# Side-chain changes in a minibinder against an Arthrobacter nuclear transport factor 2 family protein

The target was a nuclear transport factor 2 family protein from Arthrobacter.

Target sequence: MVGSNFDGVVERLRAALAELMKGDPAPSQALFAKTDNVTLANPLGGVSQGWDNVAASIAKAAAIYRDGEVVSLENCATAVVGDLAYVVLIERFRVRVSGRADLDDVALRTTNIYRRDGNEWLLVHRQADTRVSAQAPESVAH

Starting binder sequence: MSYAYMYINVEAFSESERASLREILQQLLRILEDDDEDEEDDEQYRARKQSLLDNLEEAERLREEDQ

Predicted structure:
Amino acid sequence: MVGSNFDGVVERLRAALAELMKGDPAPSQALFAKTDNVTLANPLGGVSQGWDNVAASIAKAAAIYRDGEVVSLENCATAVVGDLAYVVLIERFRVRVSGRADLDDVALRTTNIYRRDGNEWLLVHRQADTRVSAQAPESVAH
Amino acid sequence: MSYAYMYINVEAFSESERASLREILQQLLRILEDDDEDEEDDEQYRARKQSLLDNLEEAERLREEDQ
């Protein structure tokens, strides 16, 4: 796991999500600190705690995704507060869910809390909620 | 150790990290109040952020009672 500064964490997340959308959980699993205190919350409830449980949850998600891509990551809010930081994103994907014929559009609003670990930033909490609206693209503009 | 209150394991954070986490969660809640363009699922999103803050505050309360 290599991180240079906080500005690079979104690009690492994008790369990991791109592989997740193709069914490969490993890059996403590697974003999380390997500790007992990390958490991942899914849109329909349920919280995985500890790296092993988080990794299992990510693997379950990867198992259902095929042929997908990251359409966009919109950075809604970012701040560093001491040795913690957060990024709020709108994550948009196009991906095939196993057992379906067509690619689906998926939008999630995510809250990502990182902790500094030496020269890198690792996720300690990620919460994904079903996205309800796009910010800039769905303005009532024509 | 149930799943009802396990959004963030506050015991794994130092005192200064908990202060930073509280500030982060408060900032996140204020951002939601200032941005009204997100519609019908804003209430659930806000509730999840408030639940994280509530979890942190409860853990701090228990630490104070424990002494």

All structures and outcomes described here were predicted by computation, and none was measured in an experiment.

## The faces of helices 1 and 2

The first mutant made three changes to the starting binder, which served as the template: I to V at position 24, Q to M at position 27 and D to P at position 38. In helix 1, I24 had rested against target V81, L84, A85 and Y86, and Q27 had packed against target Y86 and hydrogen-bonded to it. D38, in a loop, had no lasting contact with the target. The mutant was predicted to bind worse and was set aside. It could not be placed on the target with confidence, so its contacts were unknown. Valine offers less nonpolar surface than isoleucine, methionine lacks the glutamine amide and proline restricts the backbone, and any of these could have contributed.

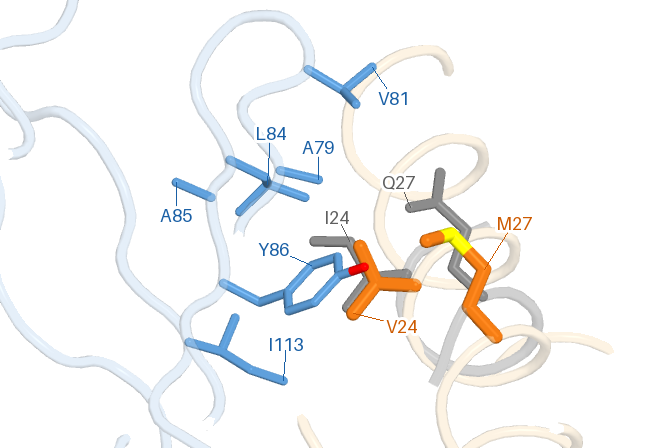
The changes I to V at position 24 and Q to M at position 27 near target V81, L84, A85 and Y86, with old side chains in gray, new ones in orange and target residues in blue. In every panel, a dashed line is a polar contact in that particular model; some don't hold up in repeat predictions, and the text doesn't count them.

In helix 2, the next change was R to Y at position 48. The arginine had formed a salt bridge with target D129, hydrogen-bonded to the backbone of target P43 and lain against target Q127 and D129. The predicted effect was large and positive, and this mutant became the template. The tyrosine packed against target T111, H125 and Q127 and hydrogen-bonded to H125. The binder also shifted, bringing its Y7 against target H125 and its L28 against target T111 and I113. It gave up the salt bridge from its D42 to target R109 and the hydrogen bonds from its Y45 and K49 to target T111. A flat ring with a polar tip probably suited these target strands well enough to outweigh the lost polar contacts.

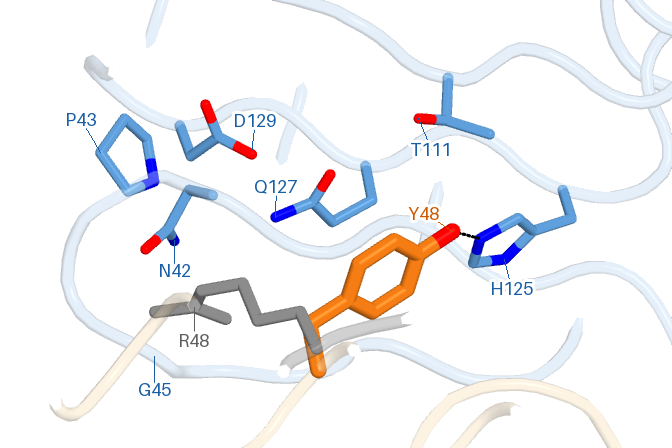
The change R to Y at position 48, shown with target P43, T111, H125, Q127 and D129.

## The N-terminal loop and helix 1

On the template carrying Y48, I was changed to H at position 8, a loop residue that had leaned on target H125. This mutant was predicted to bind far worse and was not kept. No reliable arrangement of the complex emerged. Histidine is flatter and more polar than isoleucine, so one plausible reading was that the loop needed an aliphatic side chain to settle against the target strand.

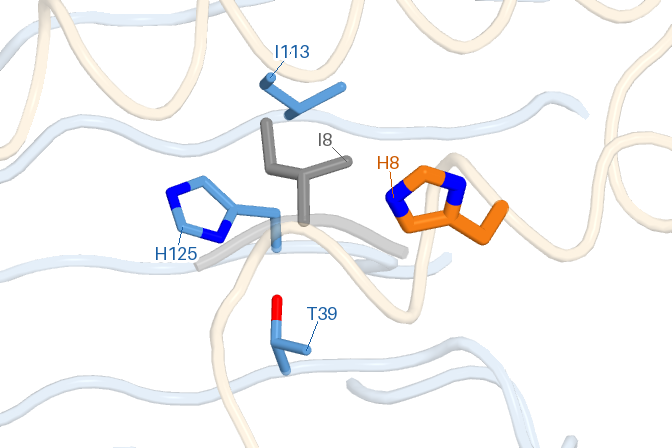
The change I to H at position 8, laid onto the template's pose, with target T39, I113 and H125.

Another mutant changed L to H at position 21 in helix 1. This leucine had touched target I113 in the starting design and lay against target L84 in the template. The predicted effect was strongly negative, and the template stood. The mutant's placement was too uncertain to assign contacts, but a polar ring beside these nonpolar target residues would probably have shed water without finding a hydrogen-bonding partner in return.

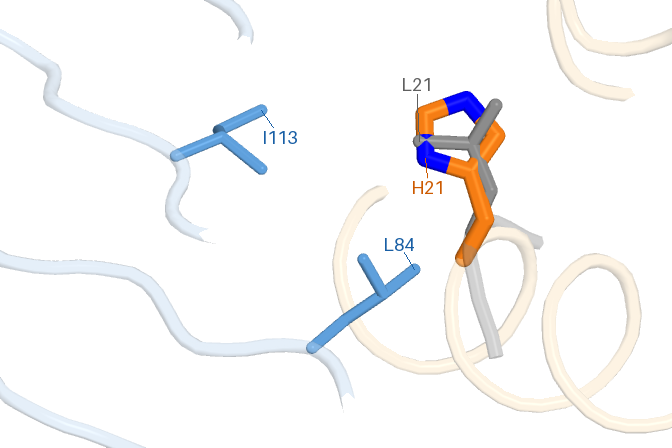
The change H in place of L at position 21, beside target L84 and I113.

Three changes were then made together: A to G at position 4, E to D at position 17 and L to F at position 25. E17, in helix 1, had formed a salt bridge with target R115, whereas neither A4 in the loop nor L25 in the helix had touched the target consistently. The mutant was predicted to bind better, and all three changes passed into the template. D17 kept the salt bridge and also packed against target R115, F25 only grazed target I113, and G4 still had no persistent contact. Elsewhere, binder F13 gained contact with target N37 and lost it with L84, and binder D42 met target R131. Binder Y7 and L28 lost their contacts with target H125 and I113, respectively. The shorter acid may have fitted the arginine more snugly, but no change was tested alone, so none could be credited.

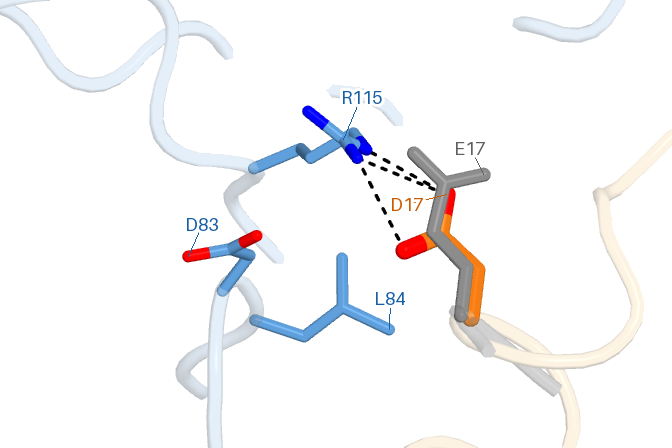
The change E to D at position 17, with target D83, L84 and R115.

The following mutant combined D to N at position 17, I to V at position 24 and L to N at position 28. Along helix 1, D17 had paired with target R115, I24 had covered target V81, L84, A85 and Y86, and L28 had touched target Y86 and T111. Binding was predicted to be far worse, and the changes were dropped. No dependable pose was obtained. Removing a charge, trimming a well-packed side chain and putting an amide in place of a leucine could each have weakened this helix face, and their shares could not be separated.

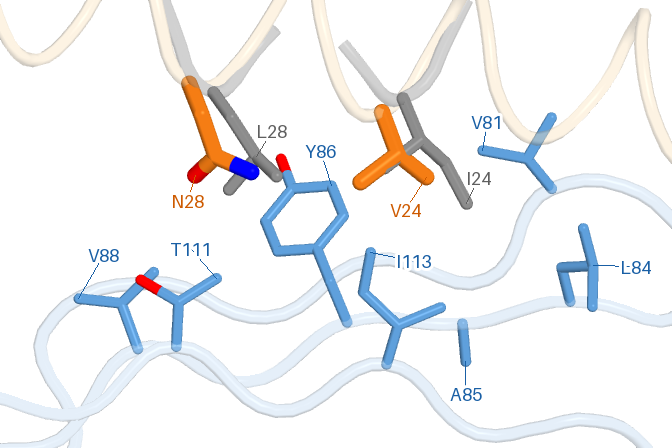
The changes I to V at position 24 and L to N at position 28, laid onto the template's pose, with target V81, L84, A85, Y86 and T111.

A single change, E to V at position 23, replaced a helix 1 glutamate that had touched target V81. The predicted effect was about neutral, and the template kept E23. Valine touched the same target residue. Since an acid and a small hydrophobic side chain served about equally, the contact probably did not depend on charge.

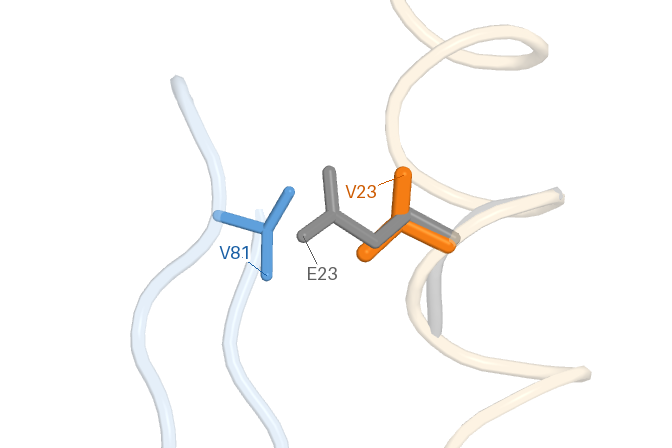
The change E to V at position 23, next to target V81.

## Helix contacts with target H125 and Y86

In helix 2, Y was changed to W at position 48. The tyrosine had lain across target T111, H125 and Q127, with a hydrogen bond to H125. The mutant was predicted to bind worse, so Y48 stayed. Tryptophan left those partners and packed against target R109 instead. Binder G4 gained a backbone hydrogen bond to target Q127 and binder M6 reached target I113, while binder F13 lost target N37. An aromatic ring alone was apparently not enough, and the size and hydroxyl group of tyrosine seemed to match this site better than the bulkier indole did.

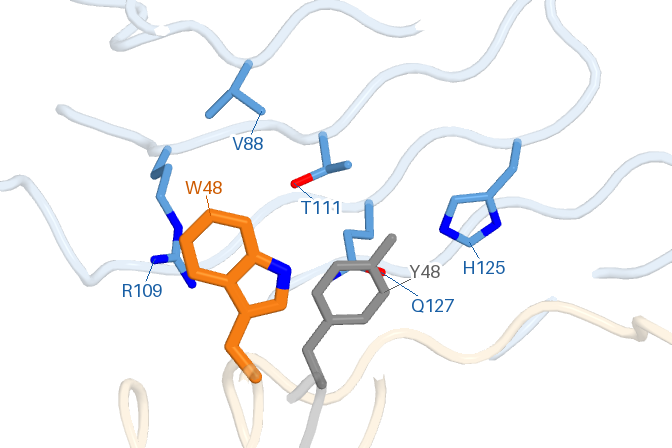
The change Y to W at position 48, among target R109, T111, H125 and Q127.

Back in helix 1, the change Q to Y at position 27 replaced the glutamine that had both touched and hydrogen-bonded to target Y86. A large negative effect was predicted, and the template was unchanged. The new ring still lay against target Y86, but the hydrogen bond was gone, and binder I24 lost contact with target A85. The rigid tyrosine probably could not put its hydroxyl where the flexible glutamine had put its amide, and its bulk may have disturbed the neighboring turn of the helix.

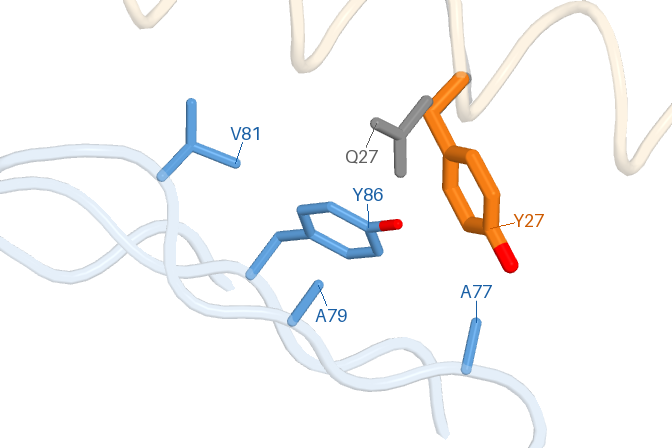
The change Q to Y at position 27, with target A77, A79, V81 and Y86.

## The start of helix 1, near target V81 and R115

The next mutant carried S to I at position 20. The serine had hydrogen-bonded to the backbone of target V81 while sitting against V81 and L84. It was a change with a strongly negative predicted effect, and serine was retained. The mutant had no trustworthy placement on the target. Although the neighboring target side chains were nonpolar, isoleucine could not supply the side-chain hydrogen bond, and it was probably too large for a spot where the helix came close to the target backbone.

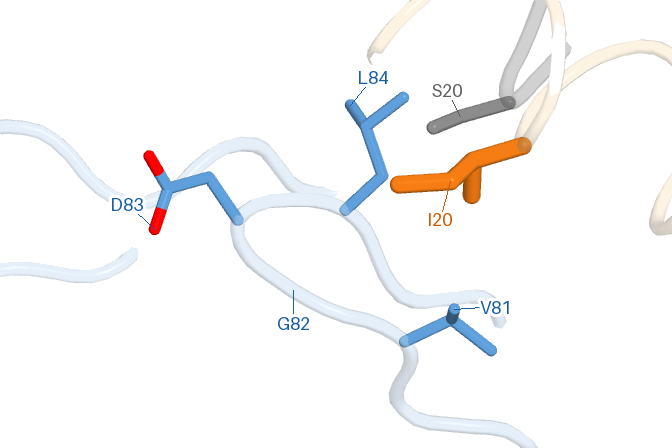
The change S to I at position 20, beside target V81, G82, D83 and L84.

One helical turn earlier, D was changed to S at position 17, where the aspartate had packed against target R115 and formed a salt bridge with it. This mutant was predicted to bind far worse and was discarded. Serine made a hydrogen bond to target R115, but the binder shifted, its D42 left target R131 and its Y48 left target T111. Both glutamate and aspartate had supported the salt bridge, which suggested that a negative charge here helped to position the whole binder in a way that a neutral hydrogen bond could not.

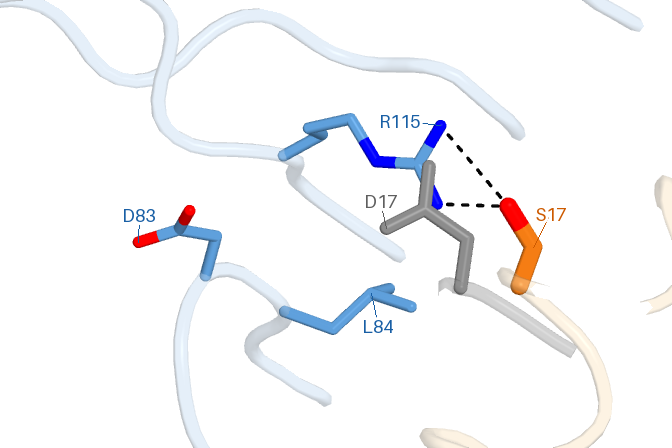
The change D to S at position 17, with target D83, L84 and R115.

## Helix 1 and its flanking loops

In the loop after helix 1, the change D to N at position 34 altered a residue with no regular target contact. The mutant was predicted to bind about as well as the template, which kept D34. Asparagine made no lasting contact either, so the charge at this position probably mattered little to the interface.

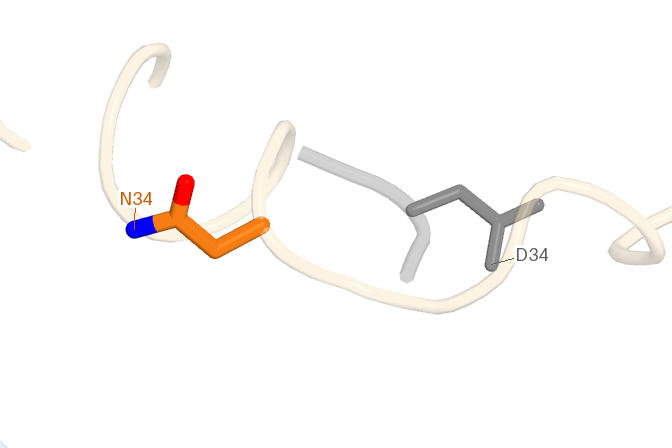
The change D to N at position 34, with the template laid onto the mutant's pose and no target residue near enough to be drawn.

Within the helix, L was changed to Y at position 21, the leucine that had rested on target L84. The prediction was for far worse binding, and leucine remained. The pose was too uncertain for new contacts to be read. Together with the earlier histidine mutant, this suggested that the site suited a nonpolar, aliphatic side chain and accommodated rigid rings bearing polar groups poorly.

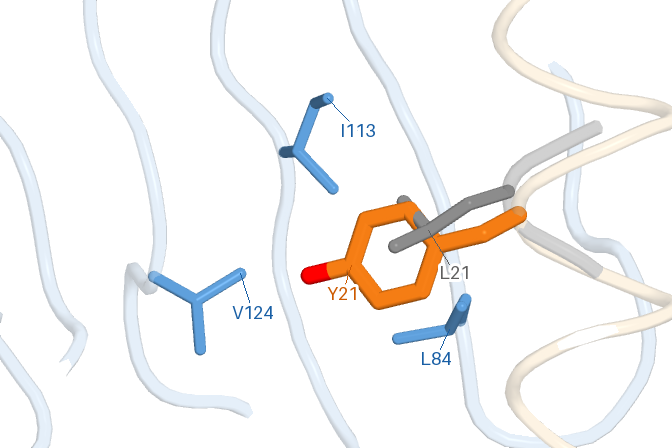
The change L to Y at position 21, near target L84, I113 and V124.

In the loop before helix 1, the change was A to V at position 12. Alanine had sat against target N37 and hydrogen-bonded to it through the binder backbone. The predicted effect was large and negative, so the change was not carried forward. Valine still touched target N37, but the hydrogen bond disappeared, while a new one formed between the backbone of binder G4 and target Q127. The branched side chain may have kept the loop from approaching target N37 at a suitable distance or angle.

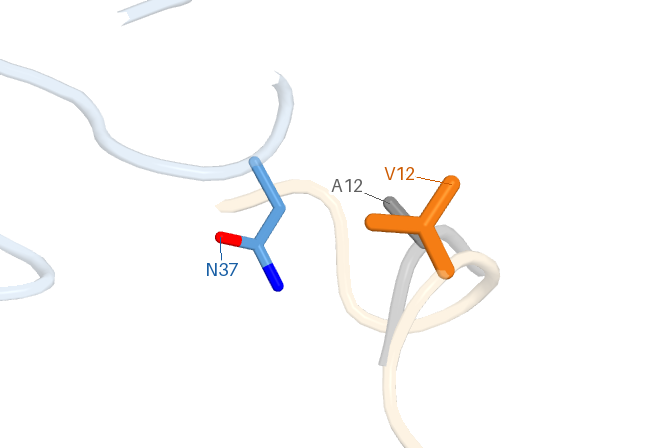
The change A to V at position 12, next to target N37.

A further mutant changed Q to L at position 27, again replacing the glutamine that had packed against target Y86 and hydrogen-bonded to it. It was predicted to bind far worse, and the template was kept. Leucine preserved the packing without that hydrogen bond, and the backbone of binder G4 again bonded to target Q127. Because both leucine and tyrosine had touched target Y86 without bonding to it, the missing polar interaction was a likelier common cause than bulk.

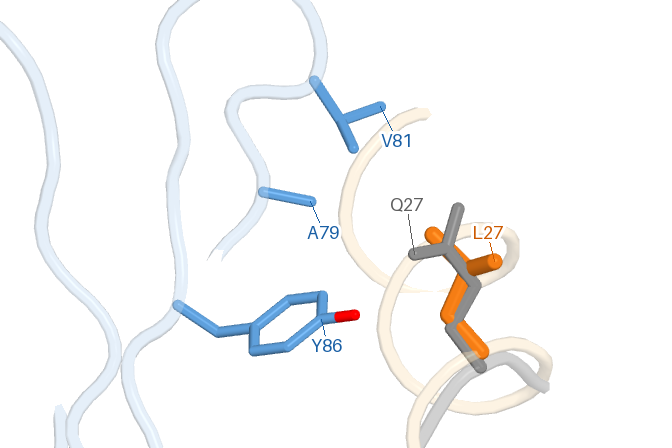
The change Q to L at position 27, with target A79, V81 and Y86.

At the adjacent residue, L was changed to V at position 28, where leucine had reached target Y86 and T111. A strongly negative effect was predicted, and the change was rejected. No confident model of this complex was obtained. Valine is nonpolar but shorter, so it may have failed to span the two target residues, and its branching close to the backbone is also less favorable in a helix.

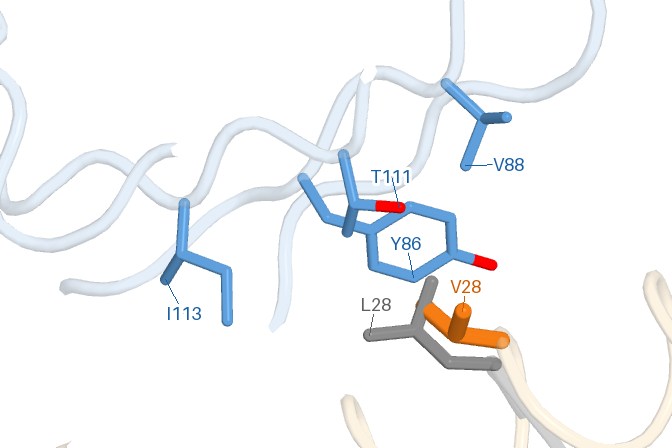
The change L to V at position 28, laid onto the template's pose, with target Y86, V88, T111 and I113.

## The interface as a whole

The best design overall carried A to G at position 4, E to D at position 17, L to F at position 25 and R to Y at position 48. It was predicted to bind far better than the starting binder, and its interface was modelled with confidence.

Final binder sequence: MSYGYMYINVEAFSESDRASLREIFQQLLRILEDDDEDEEDDEQYRAYKQSLLDNLEEAERLREEDQ

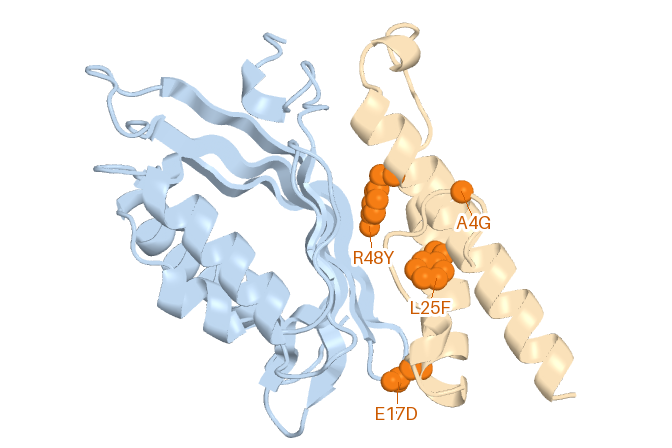
The whole final complex, with the target in pale blue, the binder in pale orange and the side chains that differ from the start as orange spheres.

The predictions favored a binder that covered the target's strands with closely fitted side chains and a few specific polar contacts. In helix 2, tyrosine at position 48, against target T111, H125 and Q127, was preferred to arginine and tryptophan. Helix 1 did best with an acid at position 17 for target R115, a small hydrogen-bonding serine at 20 for the backbone of target V81, and glutamine at 27 for target Y86. Among these polar residues, binder L21, I24 and L28 supplied aliphatic packing, although I24 was changed only in combination. In the N-terminal loop, the predictions favored isoleucine at position 8 against target H125 and a small alanine at 12 beside target N37.

Binder positions 23 and 34 tolerated the changes tried. The changes to avoid, by these predictions, were polar rings at positions 8 and 21, larger branched side chains at 12 and 20, a shorter side chain at 28, and loss of the charge at 17 or the hydrogen bond at 27.